Researcher: The target is a PilZ domain-containing protein from Desulfatitalea.

Target sequence: MEKGNAKGLDINERIRSLVEGLSDEKKQVLVDLLLEWQQKEQRADERIPCLIPVDYADQKRIYRDFIQDMSKGGVFIETREPFRIGETISLTFTLPPSQSHFKIAGKIVRAENPGIAVQFETKLSRYQEEIIRTHTARKT

Starting minibinder: SRRRRRRRLRRALARRFARAYWRAHRDDEDAPDIWVFFTEDDVIFYFSPRVPPSIIERFRRALAEVQ

The two are predicted to dock like this:
Amino acid sequence: MEKGNAKGLDINERIRSLVEGLSDEKKQVLVDLLLEWQQKEQRADERIPCLIPVDYADQKRIYRDFIQDMSKGGVFIETREPFRIGETISLTFTLPPSQSHFKIAGKIVRAENPGIAVQFETKLSRYQEEIIRTHTARKT
Amino acid sequence: SRRRRRRRLRRALARRFARAYWRAHRDDEDAPDIWVFFTEDDVIFYFSPRVPPSIIERFRRALAEVQ
Repeated sequence: MEKGNAKGLDINERIRSLVEGLSDEKKQVLVDLLLEWQQKEQRADERIPCLIPVDYADQKRIYRDFIQDMSKGGVFIETREPFRIGETISLTFTLPPSQSHFKIAGKIVRAENPGIAVQFETKLSRYQEEIIRTHTARKT
Repeated sequence: SRRRRRRRLRRALARRFARAYWRAHRDDEDAPDIWVFFTEDDVIFYFSPRVPPSIIERFRRALAEVQ
């Protein structure tokens, strides 16, 4: 008995098939687009120096201080509180110009005087990442 | 260089101004927000619409005087 043959292509095979049908000129346009996306992903890891008020909380208290830099993956918060690496905190802050609201769970990955590095555990939406990225794109 | 030194001075002034603003309003939950970003070339402020114009103008004037 032959096992079925449901024709399922994984996404990679579908991409290859579609690309093989393109003219060389269109293939080059696609290459340029893919390289552009790759460069944007690399820049999304950049830290942006800033001064942004943030409310952050552990299970016992709420604190307010400043984000000193940020990226799509995390923030550094100036604090004199004695947090430990591995603690989970919640973060609440806004970003301009629309005052977009961010409410994020994070984990402390470094504790350095005078602050803490917090890695986001909540995956940001593409919209939220774009808001953060617009602030780095203003340098030209 | 002079351009790099000027940039550092402008960044320091902006941090001092923003910290003073927030220190003055630390206990006021209704205080309007300001946000500061530092680019390679400049300091970018955003002021929420409720920030008094006199505060905005005072800050802009202080930054413009940095040599």

Modeller: Structures and binding changes here are computed, not measured, reflecting a model's assessment of each variant's interface.

Researcher: What happens when the binder takes F38D, E40Q and Y46I?

Modeller: Predicted binding is far weaker. Strand residue F38 originally lies against target P49 and C50, and Y46, on the second strand, meets target P96, H135 and R138. Loop residue E40 has no consistent partner. The candidate cannot be placed reliably, perhaps because both rings are gone.

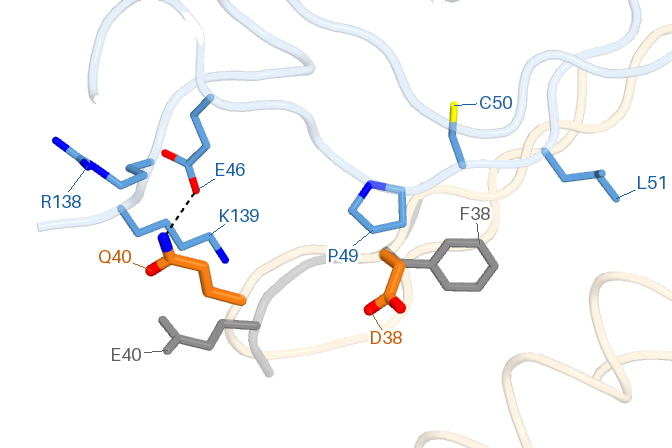
F38D and E40Q near target P49, C50 and R138, with old side chains gray, new ones orange and target residues blue. The close-ups each come from a single predicted structure, whose polar contacts are dashed; some don't hold up in repeat predictions, and the text doesn't count them.

Researcher: And V36A, F37V and P49V?

Modeller: This is a much poorer predicted binder, with no dependable placement. In the incumbent, V36 pairs its backbone with target L51, F37 nestles among target C50, I52, P96 and H135, and the binder's loop P49 grazes target Q99. Valine may be too small to replace F37.

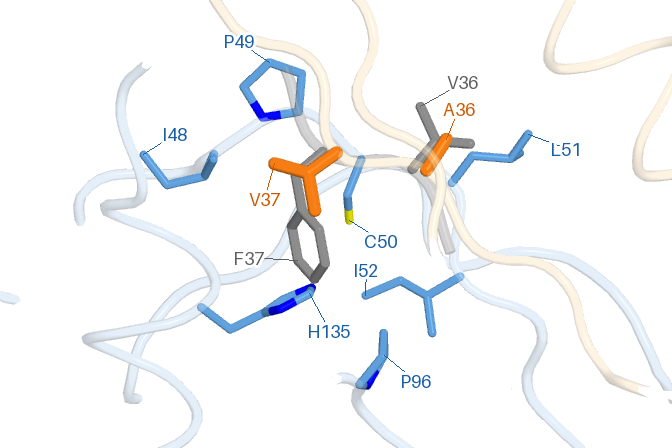
F37V and V36A near target C50, L51, I52 and H135.

Researcher: What about F37Y with Y46E?

Modeller: Predicted binding is weaker. Y37 trades target P96 for I48, while E46 keeps target P96 but loses H135 and the hydrogen bond to R138. Both mutations add polarity to a largely nonpolar patch, which may be the cost.

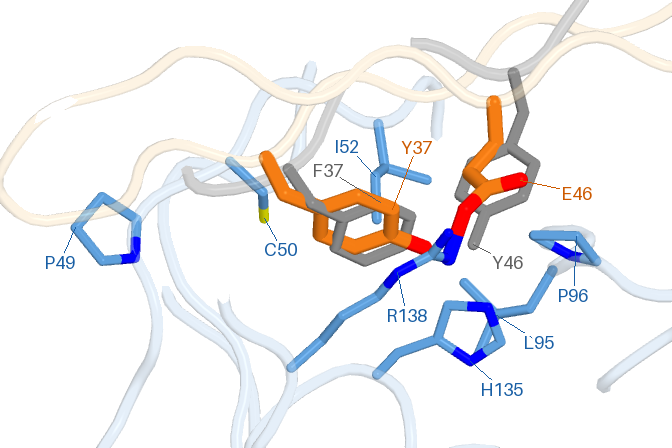
F37Y and Y46E near target I52, P96, H135 and R138.

Researcher: How do W22V and Y46T fare?

Modeller: They make a poorer predicted binder. On the first helix, V22 retains tryptophan's partners, target P53 and F66, and adds R64. T46 holds only target P96, losing H135 and R138. Either smaller side chain could be responsible.

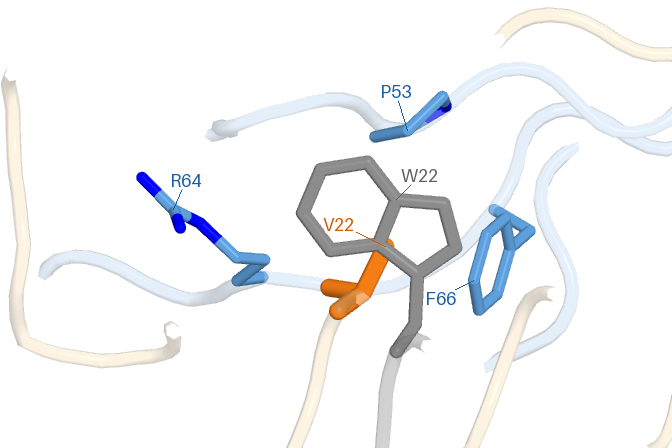
W22V beside target P53, R64 and F66.

Researcher: Take R19N, I34V and F37Y.

Modeller: Predicted binding becomes much weaker. Helix residue R19 rests on target L51 and forms a salt bridge with E78; the short, neutral asparagine loses that bridge and only skims the surface. Y37 loses target C50 and P96, while strand position 34 stays marginal. New salt bridges elsewhere apparently fail to compensate.

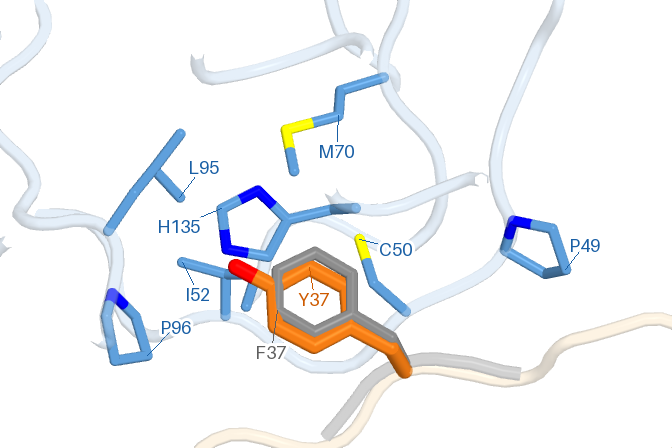
F37Y near target C50, I52, P96 and H135.

Researcher: What do R15M, D33L and F37W do?

Modeller: Predicted binding is essentially unchanged, so the incumbent stays. M15 on the helix turns glancing contacts with target P49, C50 and L51 into firm ones, and L33 in the loop finds target P53. W37 keeps target P96 and H135 but leaves C50 and I52. The binder settles differently, and gains may offset losses.

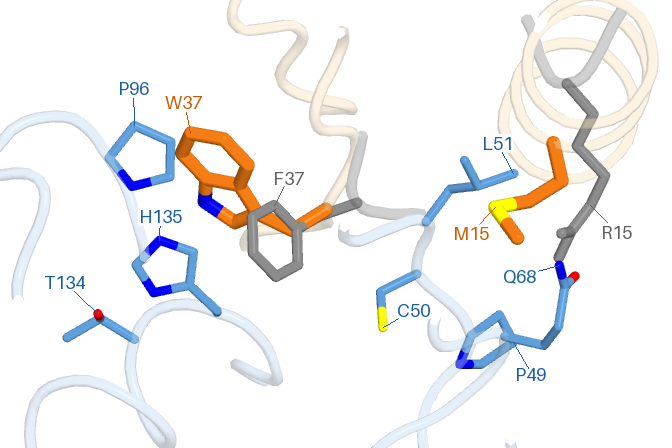
F37W and R15M near target C50, L51, P96 and H135.

Researcher: And F38K with E40D?

Modeller: The candidate is a far poorer predicted binder, with no trustworthy bound structure. Since E40 has no regular partner, the likelier cause is a charged lysine replacing the ring against target P49 and C50.

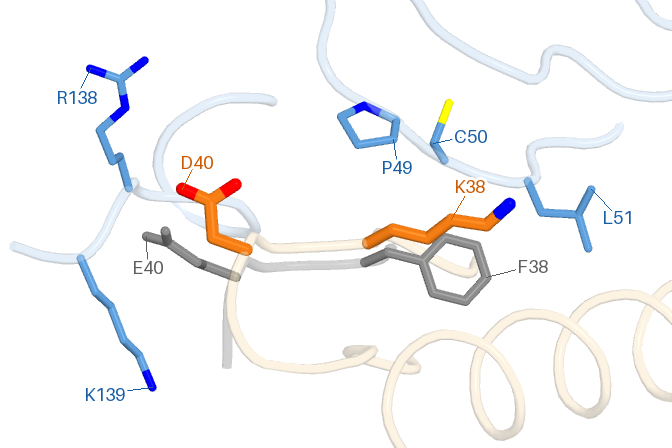
F38K and E40D near target P49, C50 and R138.

Researcher: What comes of W22Y and S48D?

Modeller: Predicted binding is stronger, and this becomes the incumbent. Y22 preserves an aromatic face against target P53 and F66. In the loop, D48 hydrogen-bonds to target Q99, which serine only brushed, and binder D33 gains a salt bridge to target R64. These polar contacts may explain the gain.

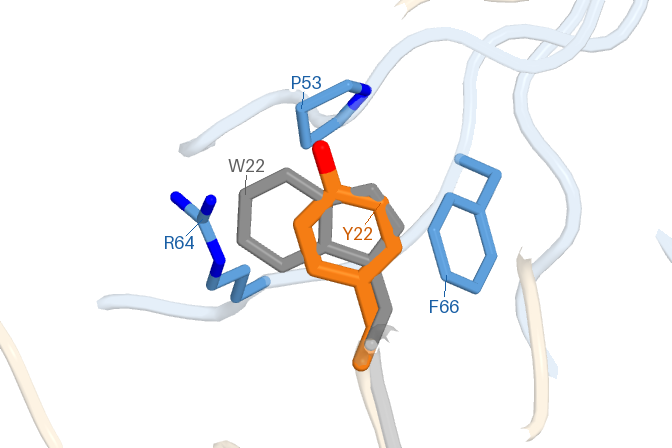
W22Y beside target P53, R64 and F66.

Researcher: How about D33Q and F38Y on that background?

Modeller: They give a poorer predicted binder. Neutral Q33 exchanges the salt bridge with target R64 for a hydrogen bond to T94. Y38 keeps phenylalanine's contacts, including the backbone bond to target P49. The lost charge or the added hydroxyl could be the cause.

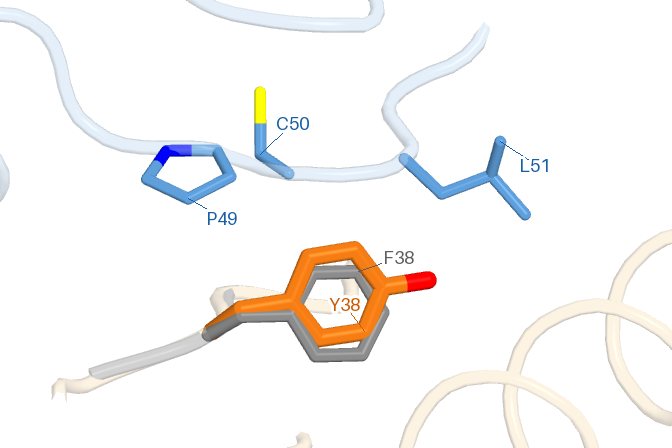
F38Y beside target P49, C50 and L51.

Researcher: And Y46H with D48S?

Modeller: Predicted binding is weaker. H46 retains target P96 but not P97 or H135, and restoring serine removes the hydrogen bond to target Q99. That fits a useful role for D48 without isolating it.

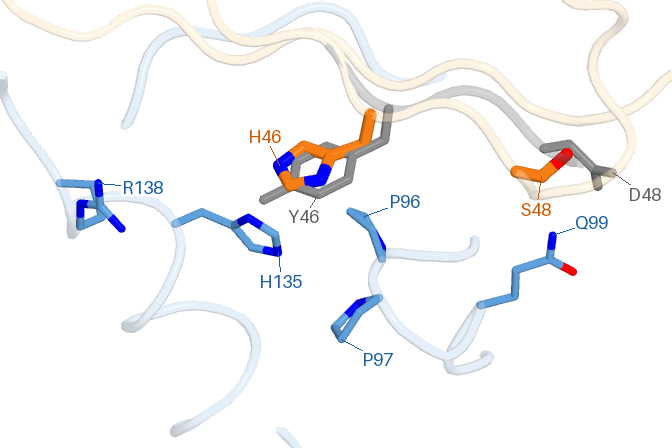
Y46H and D48S near target P96, P97, Q99 and H135.

Researcher: What follows from W35N and F38L?

Modeller: Far weaker predicted binding, and the model cannot settle on a complex. Strand residue W35 normally covers target I52, T94, P96 and Q99, with hydrogen bonds to T94. A polar replacement, alongside the loss of F38's ring, probably strips too much nonpolar surface from the strand.

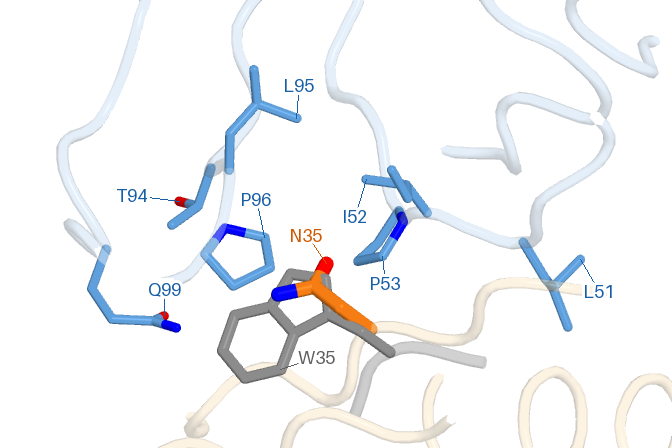
W35N near target I52, T94, P96 and Q99.

Researcher: Consider R15Q and W35S.

Modeller: That is a much poorer predicted binder. In the incumbent, R15 hydrogen-bonds to target Q68 and the C50 backbone and leans on L51; glutamine manages only faint contact with L51. S35 retains just target P96, and binder D48 loses its bond to target Q99. Both helix and strand appear to lose their grip.

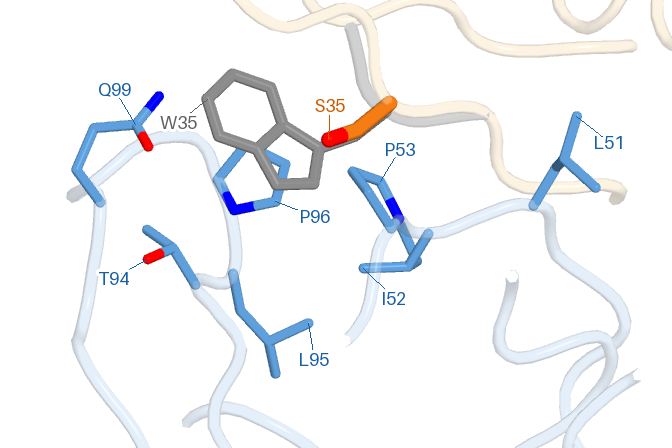
W35S near target I52, T94, P96 and Q99.

Researcher: What about R19I and F37L?

Modeller: Predicted binding is far weaker. I19 loses target L51 and the E78 salt bridge, finding no lasting replacement. L37 keeps only target I52, whereas phenylalanine also reaches I48, C50, P96 and H135. The binder repositions, plausibly because both anchors are compromised.

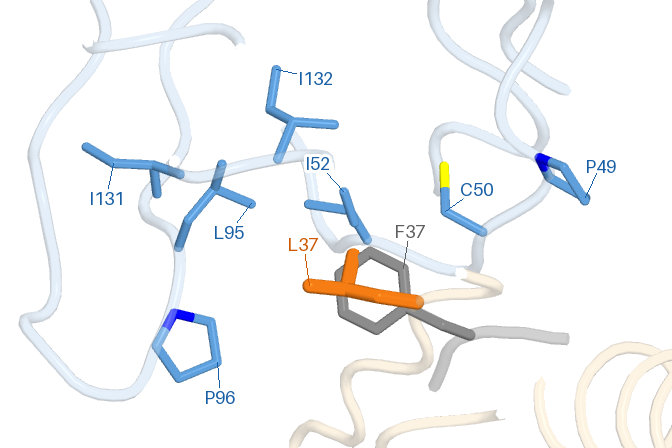
F37L near target C50, I52 and P96.

Researcher: And F37L with Y22I?

Modeller: This candidate is a far poorer predicted binder too. I22 still meets target P53 and F66, but L37 holds only target I52 and H135, and binder W35 loses target T94 and Q99. Leucine seems to fill the site less well than a ring, though I22 may contribute.

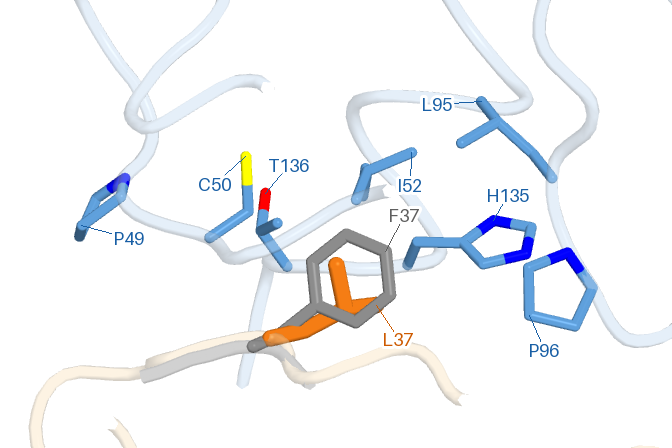
F37L near target C50, I52, P96 and H135.

Researcher: How do A18I, A31P and V36A fare?

Modeller: They yield a better predicted binder, and all carry forward. On the helix, I18 reaches target L51 and F66, where alanine only grazed L51, so added nonpolar contact plausibly helps. A36 keeps the backbone pairing with target L51, which needs no large side chain. P31 comes lightly against target R64 and may stiffen its loop. The gain comes despite binder D33 losing its salt bridge.

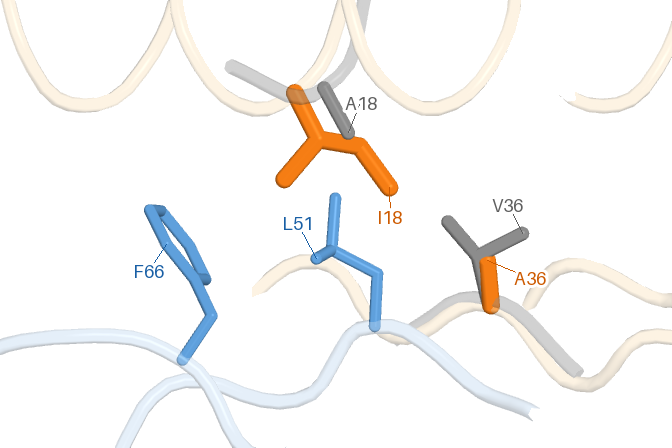
V36A and A18I beside target L51 and F66.

Researcher: What happens with W35V and Y46T?

Modeller: Predicted binding is stronger, making this the incumbent. V35 gives up target T94 and Q99 but sits against I52, L95 and P96. T46 keeps target P96 and H135, losing P97 and R138. Binder F37 leaves target P96 and gains M70 and I132, so the smaller neighbours may let it sit deeper. Y46T also appeared in a poorer candidate, so its value may depend on context.

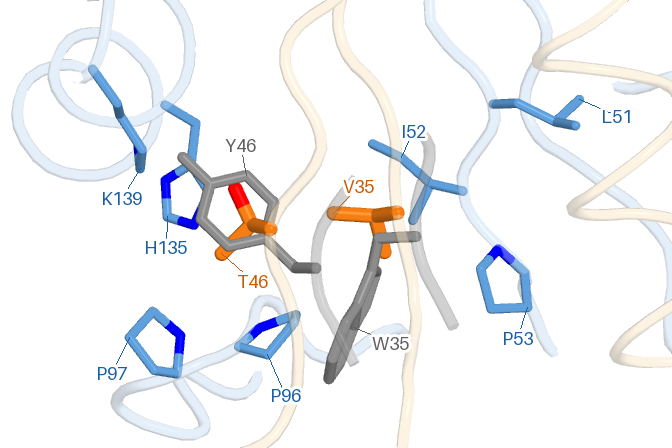
W35V and Y46T near target I52, P96, P97 and H135.

Researcher: And R19M, A36W and F45Q?

Modeller: The result is a far poorer predicted binder with no reliable placement. Methionine cannot reproduce R19's salt bridge to target E78, and tryptophan may crowd the strand pairing at target L51. F45, on the second strand, only brushes target K139, but could support the binder's fold.

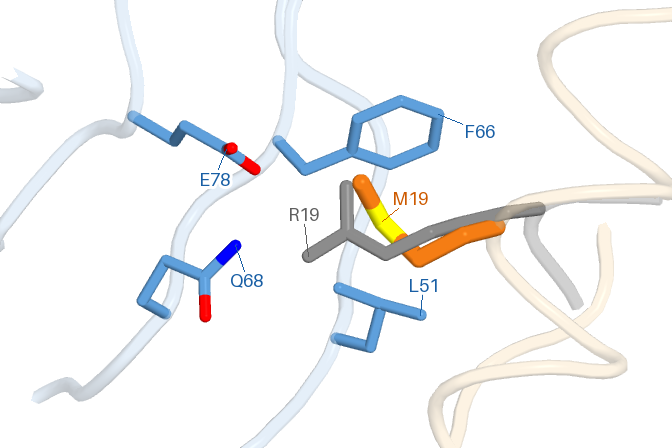
R19M near target L51, F66, Q68 and E78.

Researcher: What about R19T with D48N?

Modeller: Predicted binding is weaker. T19 keeps target F66 but loses L51 and E78, and binder R15 loses its bond to the target C50 backbone. N48 still hydrogen-bonds to target Q99, making the lost arginine the likelier cause.

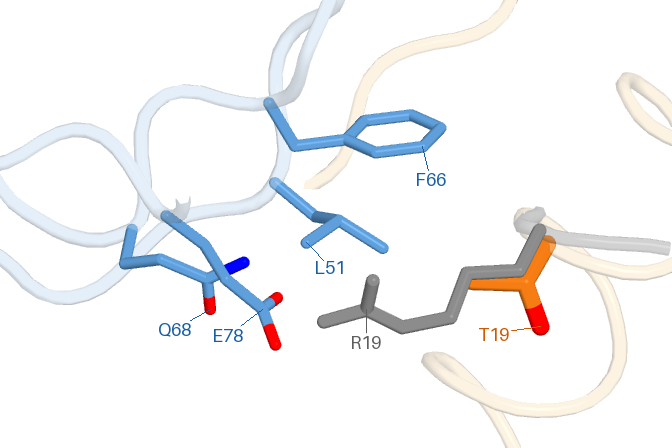
R19T near target L51, F66, Q68 and E78.

Researcher: Which design comes out best overall?

Modeller: The one carrying A18I, W22Y, A31P, W35V, V36A, Y46T and S48D. It is a far better predicted binder than the start, with a confidently modelled interface.

Final sequence: SRRRRRRRLRRALARRFIRAYYRAHRDDEDPPDIVAFFTEDDVIFTFDPRVPPSIIERFRRALAEVQ

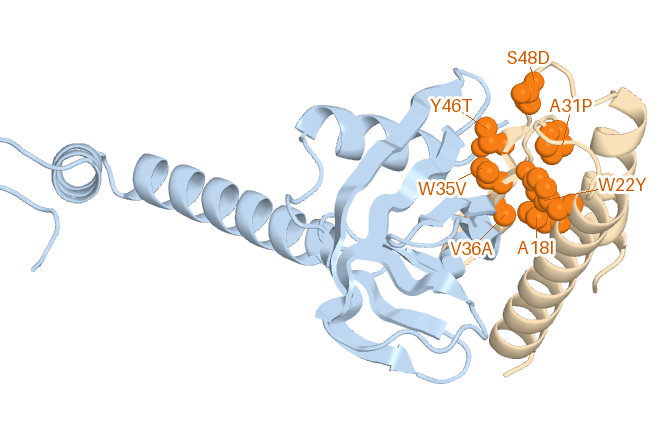
The final complex, target pale blue and binder pale orange, with side chains that differ from the start as orange spheres.

Researcher: What does this target want from a binder?

Modeller: The predictions favor a strand whose backbone pairs with target L51 and P49 through binder positions 36 and 38, with a small side chain at 36 and phenylalanine at 37 and 38. F37 sits centrally, among target residues including C50, I52, M70, I132 and H135. Compact V35 and T46 work together beside target P96.

On the helix, they favor nonpolar I18 against target L51, an aromatic at 22 against target P53 and F66, and arginines at 15 and 19 reaching target Q68 and E78. At the edges, binder D48 hydrogen-bonds to target Q99, and binder D42 forms a salt bridge with target R138.

They disfavor replacing R19 or F38, shrinking F37, putting small polar residues at 35, and using aliphatic side chains at 22. Because the mutations come in groups, each individual preference remains an inference.